# Editing a minibinder against a DinB-like protein

The target is a DinB-like domain-containing protein from Armatimonas. Its binding site combines a largely hydrophobic helix and neighboring loops with several arginines. The binder is a helical, 94-residue miniprotein.

Target sequence: MTRQQRHWQAIEQQKTEVLRRLEALTPTQAQQGDWSAAQVAYHLMRAEELLPAPPDGSSTRRKPVFYVGCALLRAAVSIPSKAREEPRGDLPLSELKARWAASRETLQATLATAAPGERVAQHPVFGALDAESYLRMLEAHLTYHLKRWPA

Starting binder: MVKKFLKAVKKVVKKNPKNVKKQIEAFIEELEDDIEEEEDEKRIKYFKVTIKILRKLQKMDDKKLVEVFIELLDILFPPDEDVEGLEELEKKID

The two are predicted to dock like this:
């Protein structure tokens, strides 16, 4: 199994676990706190909607900031920062699931055709990311929020 | 965005060096994962010297760790892969 396939399997399992945790809560419980469980799930889904970028012919190379960021995320180290978009706790669960599934279907199609080193995502800190780097970053990001899950 | 992130990381290092020390192994693991499949010899050396410095940081007292880790970050974040700068830092710390 390739490293890319390993990361894909991990983020599929992590998405399932996020949704399982959220589904175990009443709507009131899911919206409690700041950041609430609903806000965290929205934030994770929304990152997957916003970060993909169409190929532009550029090649990608991992920068040192990528390794530092992924290490800190995987270790659940809190770094003060603003989310790129304000998290929402009021999105209906069915809409969250549908949008996250659609985003993952689009990503899967992109992975099937992406050339080695081809940009598939643009991160405001990490820059242009190829398929393996993007999946690795998504796994680190999901790990961070699963380890720091509300309540 | 990169400069803002770097400032935030430095702030975390200064505030809680014991927690940072615990996280150094995760940083090493990220770099080691890439070395096994990397073909560019200069890039491999860049990762290996970085790992050497990180392993020395694991053995330092908190005050020294903060000083050296901030210096390491300043070498790493420019995109120029400064192997010579890393080698100079590694050589001067023991």
């Amino acid at each position: 199994m390739t490293r890319q396939q390993r990361h894909w399997q991990a983020i599929e399992q992590q998405k399932t676990e996020v949704l399982r945790r959220l589904e175990a809560l009443t709507p009131t419980q899911a919206q409690q706190g700041d950041w609430s469980a609903a806000q965290v799930a929205y934030h994770l889904m929304r990152a997957e909607e916003l970060l993909p970028a169409p190929p532009d012919g550029s090649s990608t190379r991992r920068k040192p900031v990528f390794y530092v960021g992924c290490a800190l995320l995987r270790a659940a180290v809190s770094i003060p920062s603003k989310a790129r978009e304000e998290p929402r706790g009021d999105l209906p669960l069915s809409e969250l699931k549908a949008r996250w599934a659609a985003s993952r279907e689009t990503l899967q199609a992109t992975l099937a055709t992406a050339a080695p080193g081809e940009r598939v995502a643009q991160h405001p800190v990490f820059g242009a990311l190829d398929a393996e780097s993007y999946l690795r970053m998504l796994e680190a990001h999901l790990t961070y929020h699963l380890k720091r899950w509300p309540a | 965005m990169v400069k803002k992130f770097l400032k935030a990381v430095k702030k975390v290092v200064k505030k809680n060096p014991k927690n940072v020390k615990k996280q150094i192994e995760a940083f090493i693991e990220e770099l080691e994962d890439d070395i096994e499949e990397e073909e560019d010899e200069k890039r491999i050396k860049y990762f290996k010297v970085t790992i050497k410095i990180l392993r020395k940081l694991q053995k330092m007292d908190d005050k020294k760790l903060v000083e050296v880790f901030i210096e390491l970050l300043d070498i790493l974040f420019p995109p120029d892969e400064d192997v010579e700068g890393l080698e100079e830092l590694e050589k001067k710390i023991d």

Nothing here has been made or tested; all structures and outcomes are computed. Each mutant is built from the running best and compared with it. Edits always refer to binder residues.

## Phe77Trp + Glu81Met

In a binder loop, Phe77 packs against target Val65 and Val68, and Glu81 forms a salt bridge with target Arg61. The mutant is predicted to bind less tightly than the running best. Neither new side chain keeps a steady contact, so either loss could be responsible.

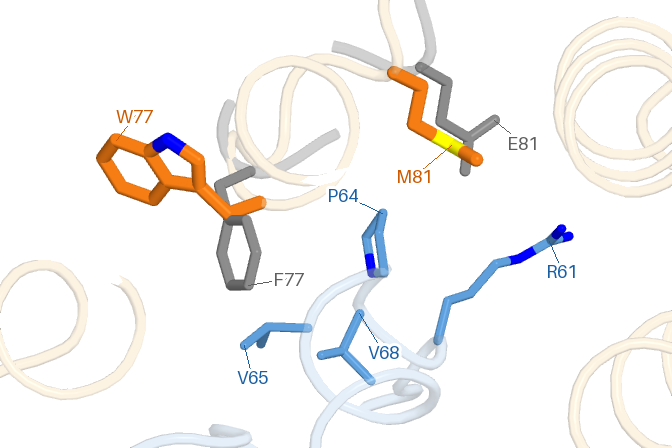
Phe77Trp + Glu81Met near target Arg61, Pro64, Val65 and Val68, with old side chains gray, new ones orange and target residues blue. The close-ups each come from a single predicted structure, whose polar contacts are dashed; the text counts only contacts that most of the models share.

## Val9Leu + Glu37Asp

Val9, in helix 1, touches target Leu72. Glu37, in helix 2, pairs with target Arg3 but lies near the like-charged Glu132. The predicted effect is that binding gets much weaker. The mutant has no reliable placement on the target, leaving the cause open.

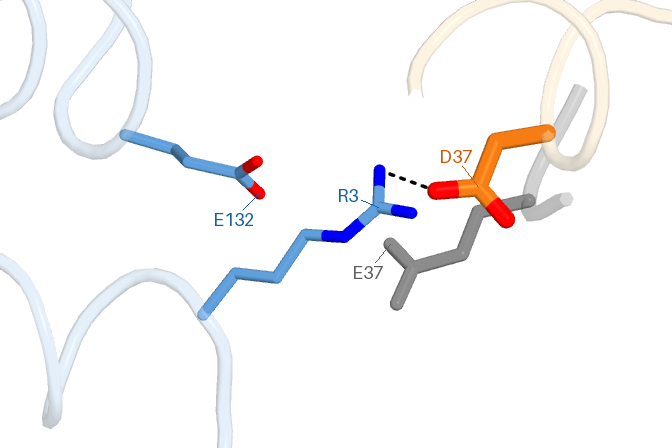
Glu37Asp with target Arg3 and Glu132.

## Asp34Gln

Asp34, in helix 2, forms salt bridges with target Arg3, Arg62 and Arg136 and a hydrogen bond with Tyr67. This edit is expected to weaken the complex. Glutamine hydrogen-bonds to Arg62 and rests against Tyr67, but a neutral amide probably cannot replace a negative charge among arginines.

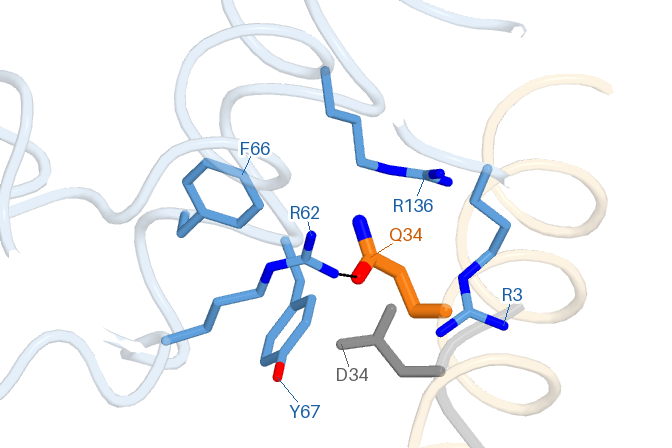
Asp34Gln among target Arg3, Arg62, Phe66, Tyr67 and Arg136.

## Val2Leu + Asp34Pro

Val2, in helix 1, grazes target Val125, while Asp34 engages the arginine cluster. Judged against the running best, the mutant's modelled hold is looser. Leu2 makes only glancing contacts, and Pro34 keeps just the packing on target Tyr67. Lost charge and proline's strain on a helix are plausible causes, though Val2Leu may contribute.

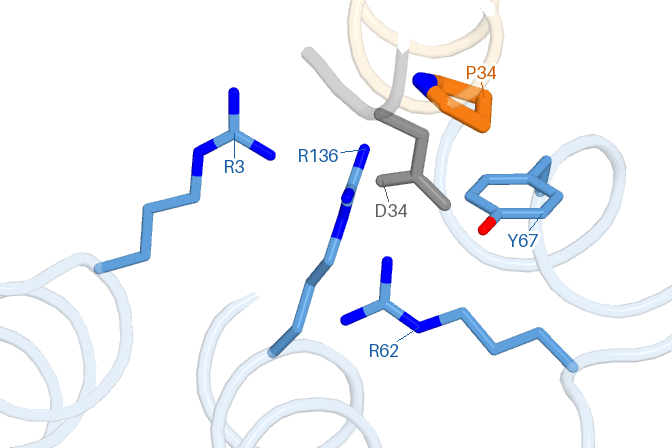
Asp34Pro with target Arg3, Arg62, Tyr67 and Arg136.

## Ala8Asp + Phe47His

Ala8, in helix 1, brushes target Ile79 and Pro80; Phe47, in helix 3, lies against target Tyr67. With these edits, predicted binding declines sharply. No dependable pose emerges. Both edits bring polarity to hydrophobic surfaces, and either could be costly.

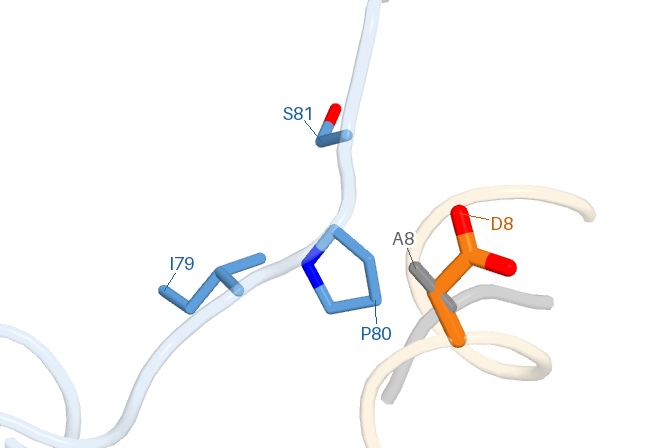
Ala8Asp beside target Ile79, Pro80 and Ser81.

## Tyr46Ala + Phe77Lys

Tyr46, in helix 3, sits on target Pro64, and Phe77 covers target Val65 and Val68. The computed complex is less tight than the running best. Both positions lose steady contact, and the binder's Glu81 lets go of target Arg61. Removing these aromatic rings probably leaves the hydrophobic patch poorly covered.

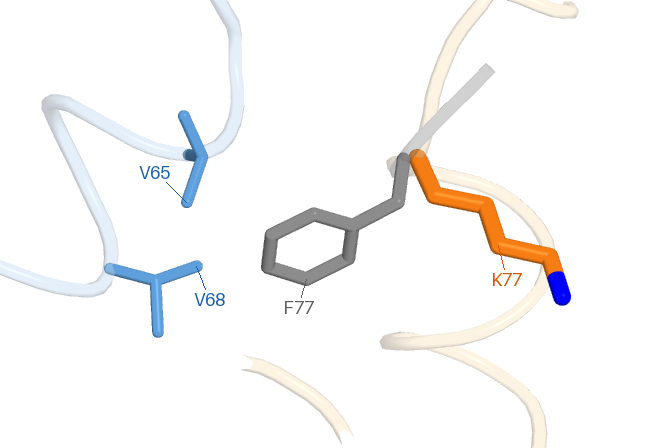
Phe77Lys near target Val65 and Val68.

## Asn19Leu

Asn19, in helix 2, only just reaches target Val77. The predicted effect is that binding gets far weaker. Leucine does pack against Val77, so the contacts do not explain the result.

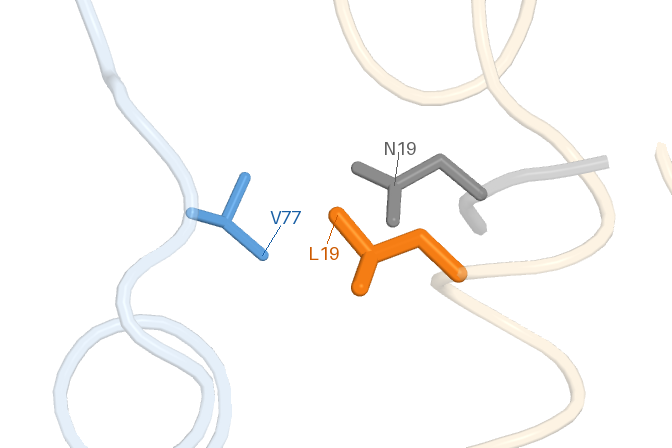
Asn19Leu beside target Val77.

## Phe27Tyr + Phe77Leu

Phe27, in helix 2, nestles against target Tyr67 and Val68, and Phe77 meets target Val65 and Val68. The pair is expected to weaken the complex greatly. The binding geometry becomes uncertain, and this mutant alone cannot separate the added hydroxyl from the lost ring.

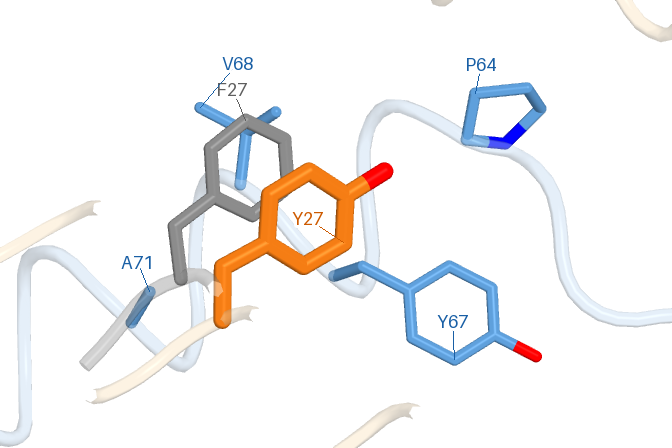
Phe27Tyr with target Pro64, Tyr67, Val68 and Ala71.

## Glu30Val

Glu30, in helix 2, touches target Cys70 and Ala71, forms salt bridges with Arg74 and Arg136, and makes a backbone hydrogen bond with Arg136. The mutant's predicted hold is looser than that of the running best. Valine merely skims target Tyr67 and those arginines, suggesting that this position needs reach and negative charge.

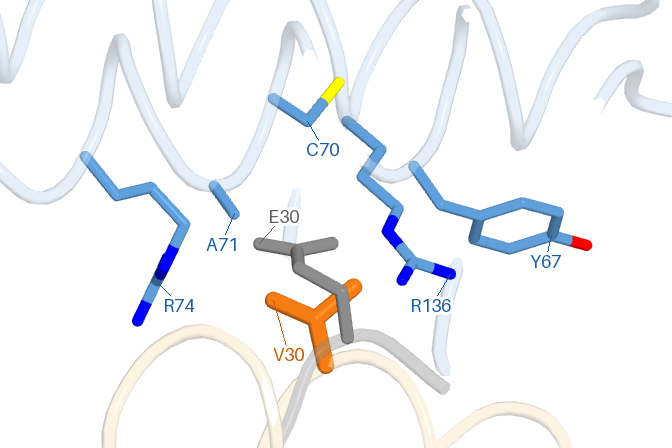
Glu30Val with target Tyr67, Cys70, Ala71, Arg74 and Arg136.

## Asp33Ser + Glu37Asp

Both helix 2 residues meet target Arg3, Asp33 through a backbone hydrogen bond and Glu37 through a salt bridge. When the edits are introduced, modelled binding falls steeply. There is no trustworthy pose to inspect. Glu37Asp has now appeared in two large declines, which makes it a suspect, though it always comes with another edit.

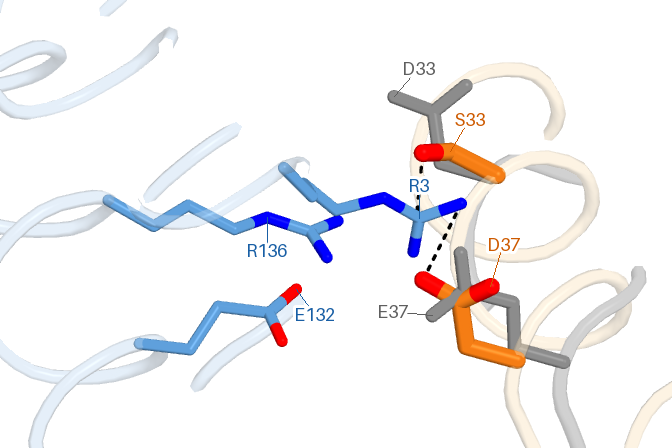
Asp33Ser + Glu37Asp near target Arg3, Glu132 and Arg136.

## Phe27Tyr

This time only Phe27, the ring against target Tyr67 and Val68, changes. The mutant is predicted to bind far less tightly than the running best. Again its placement is uncertain, so this edit suffices without Phe77Leu. The hydroxyl may be crowded or buried without a hydrogen-bonding partner.

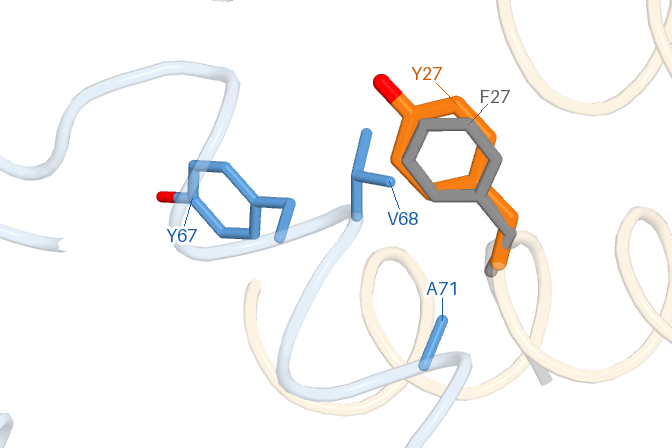
Phe27Tyr beside target Tyr67, Val68 and Ala71.

## Leu76Met

Leu76, in helix 4, lightly touches target Pro64. The computed effect is that binding gets much stronger, and this mutant becomes the running best. Methionine settles onto Pro64. Elsewhere, binder Phe5 and Gln23 pick up target Leu72 while releasing Val68 and Ala75, respectively, and binder Asn19 closes on target Val77. The longer, flexible side chain may let the whole binder seat better.

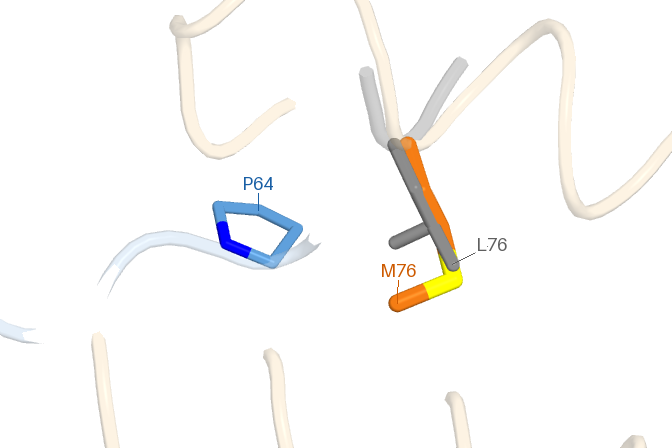
Leu76Met beside target Pro64.

## Val12Ile + Asp34Gln

In the Leu76Met design, helix 1's Val12 contacts target Ile79, and Asp34 still bridges the arginines. These edits are expected to weaken the complex substantially. Ile12 spreads across target Val77, Ile79 and Pro80, but Gln34 forms no salt bridges. The lost charge probably matters, as it seemed to with Asp34Gln alone; the share due to Val12Ile is unknown.

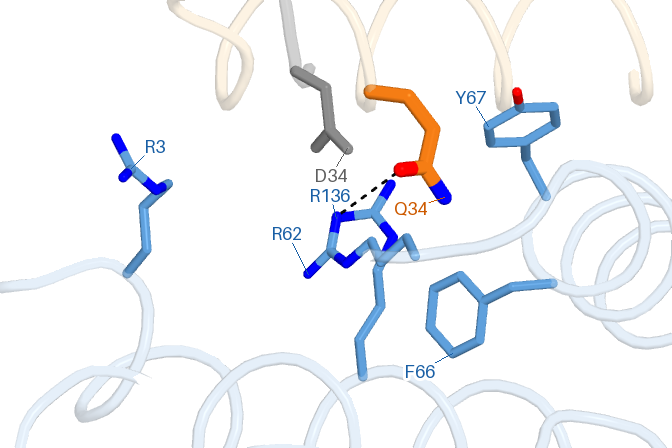
Asp34Gln with target Arg3, Arg62, Phe66, Tyr67 and Arg136.

## Gln23Phe + Glu37Val

Gln23, in helix 2, leans on target Leu72, while Glu37 pairs with target Arg3 close to Glu132. The mutant's computed hold is firmer, and both edits join Leu76Met in the running best.

Phe23 spans target Val68, Ala71 and Leu72, and Val37 touches Arg3 without a salt bridge. Binder Phe5 regains target Val68, although Met76 leaves target Pro64. Broader hydrophobic packing and less repulsion from Glu132 could each help, but neither edit is tried alone.

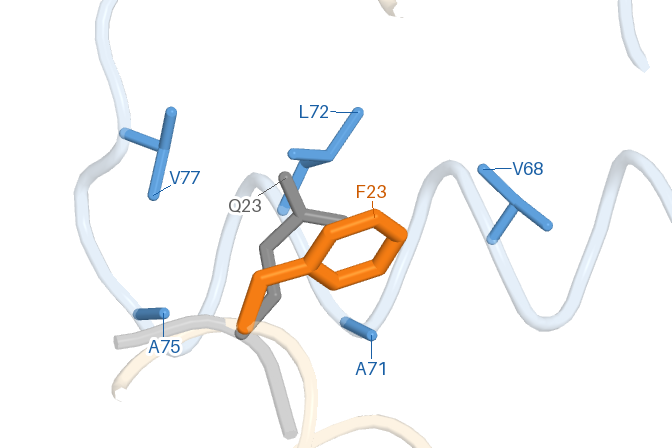
Gln23Phe with target Val68, Ala71, Leu72, Ala75 and Val77.

## Lys4Arg + Leu73Ile

Lys4, in helix 1, grazes target Lys82, and Leu73, in helix 4, brushes target Val68. With these edits, predicted binding holds about steady, and the running best stays unchanged. Neither replacement makes a lasting contact, consistent with conservative swaps at marginal positions.

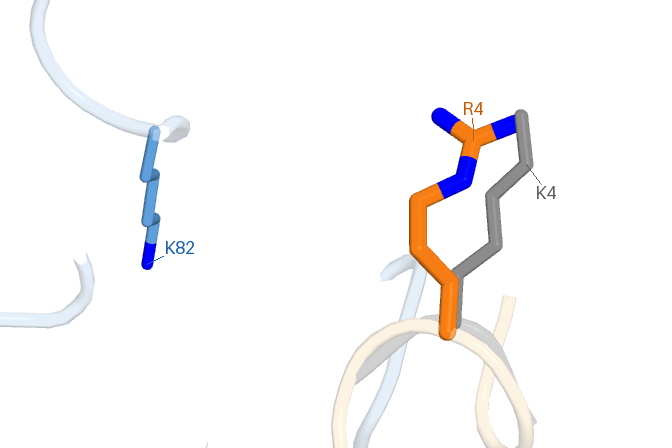
Lys4Arg near target Lys82.

## What this target wants

The best design overall is Gln23Phe + Glu37Val + Leu76Met. It is predicted to bind far better than the start, with a confidently modelled interface.

Final binder: MVKKFLKAVKKVVKKNPKNVKKFIEAFIEELEDDIEVEEDEKRIKYFKVTIKILRKLQKMDDKKLVEVFIELLDIMFPPDEDVEGLEELEKKID

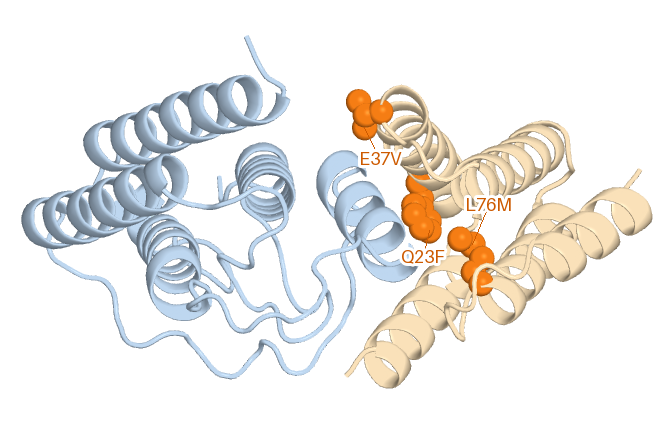
The final complex, with the target pale blue, the binder pale orange and side chains that differ from the start as orange spheres.

The predictions favor hydrophobic cover over the target's Pro64 to Leu72 stretch, supplied by binder Phe5, Val9, Phe23, Phe27, Phe47 and Phe77, with Val12 reaching target Ile79 and Pro80. Methionine is preferred to leucine at binder position 76, even though its direct contact does not persist.

They also favor acidic side chains facing the target's arginines: Glu30 for Arg74 and Arg136, and Asp34 for Arg3, Arg62 and Arg136. Binder Glu29, Asp40 and Glu81 add further salt bridges. Position 37, near target Glu132, can do without a charge, at least alongside Phe23.

The clearest things to avoid in the binder, by these predictions, are tyrosine at 27, leucine at 19 and loss of the acid at 30 or 34. Replacing Phe77, adding polarity at 8 or 47, and aspartate at 37 also look unfavorable, though that evidence comes only from paired edits.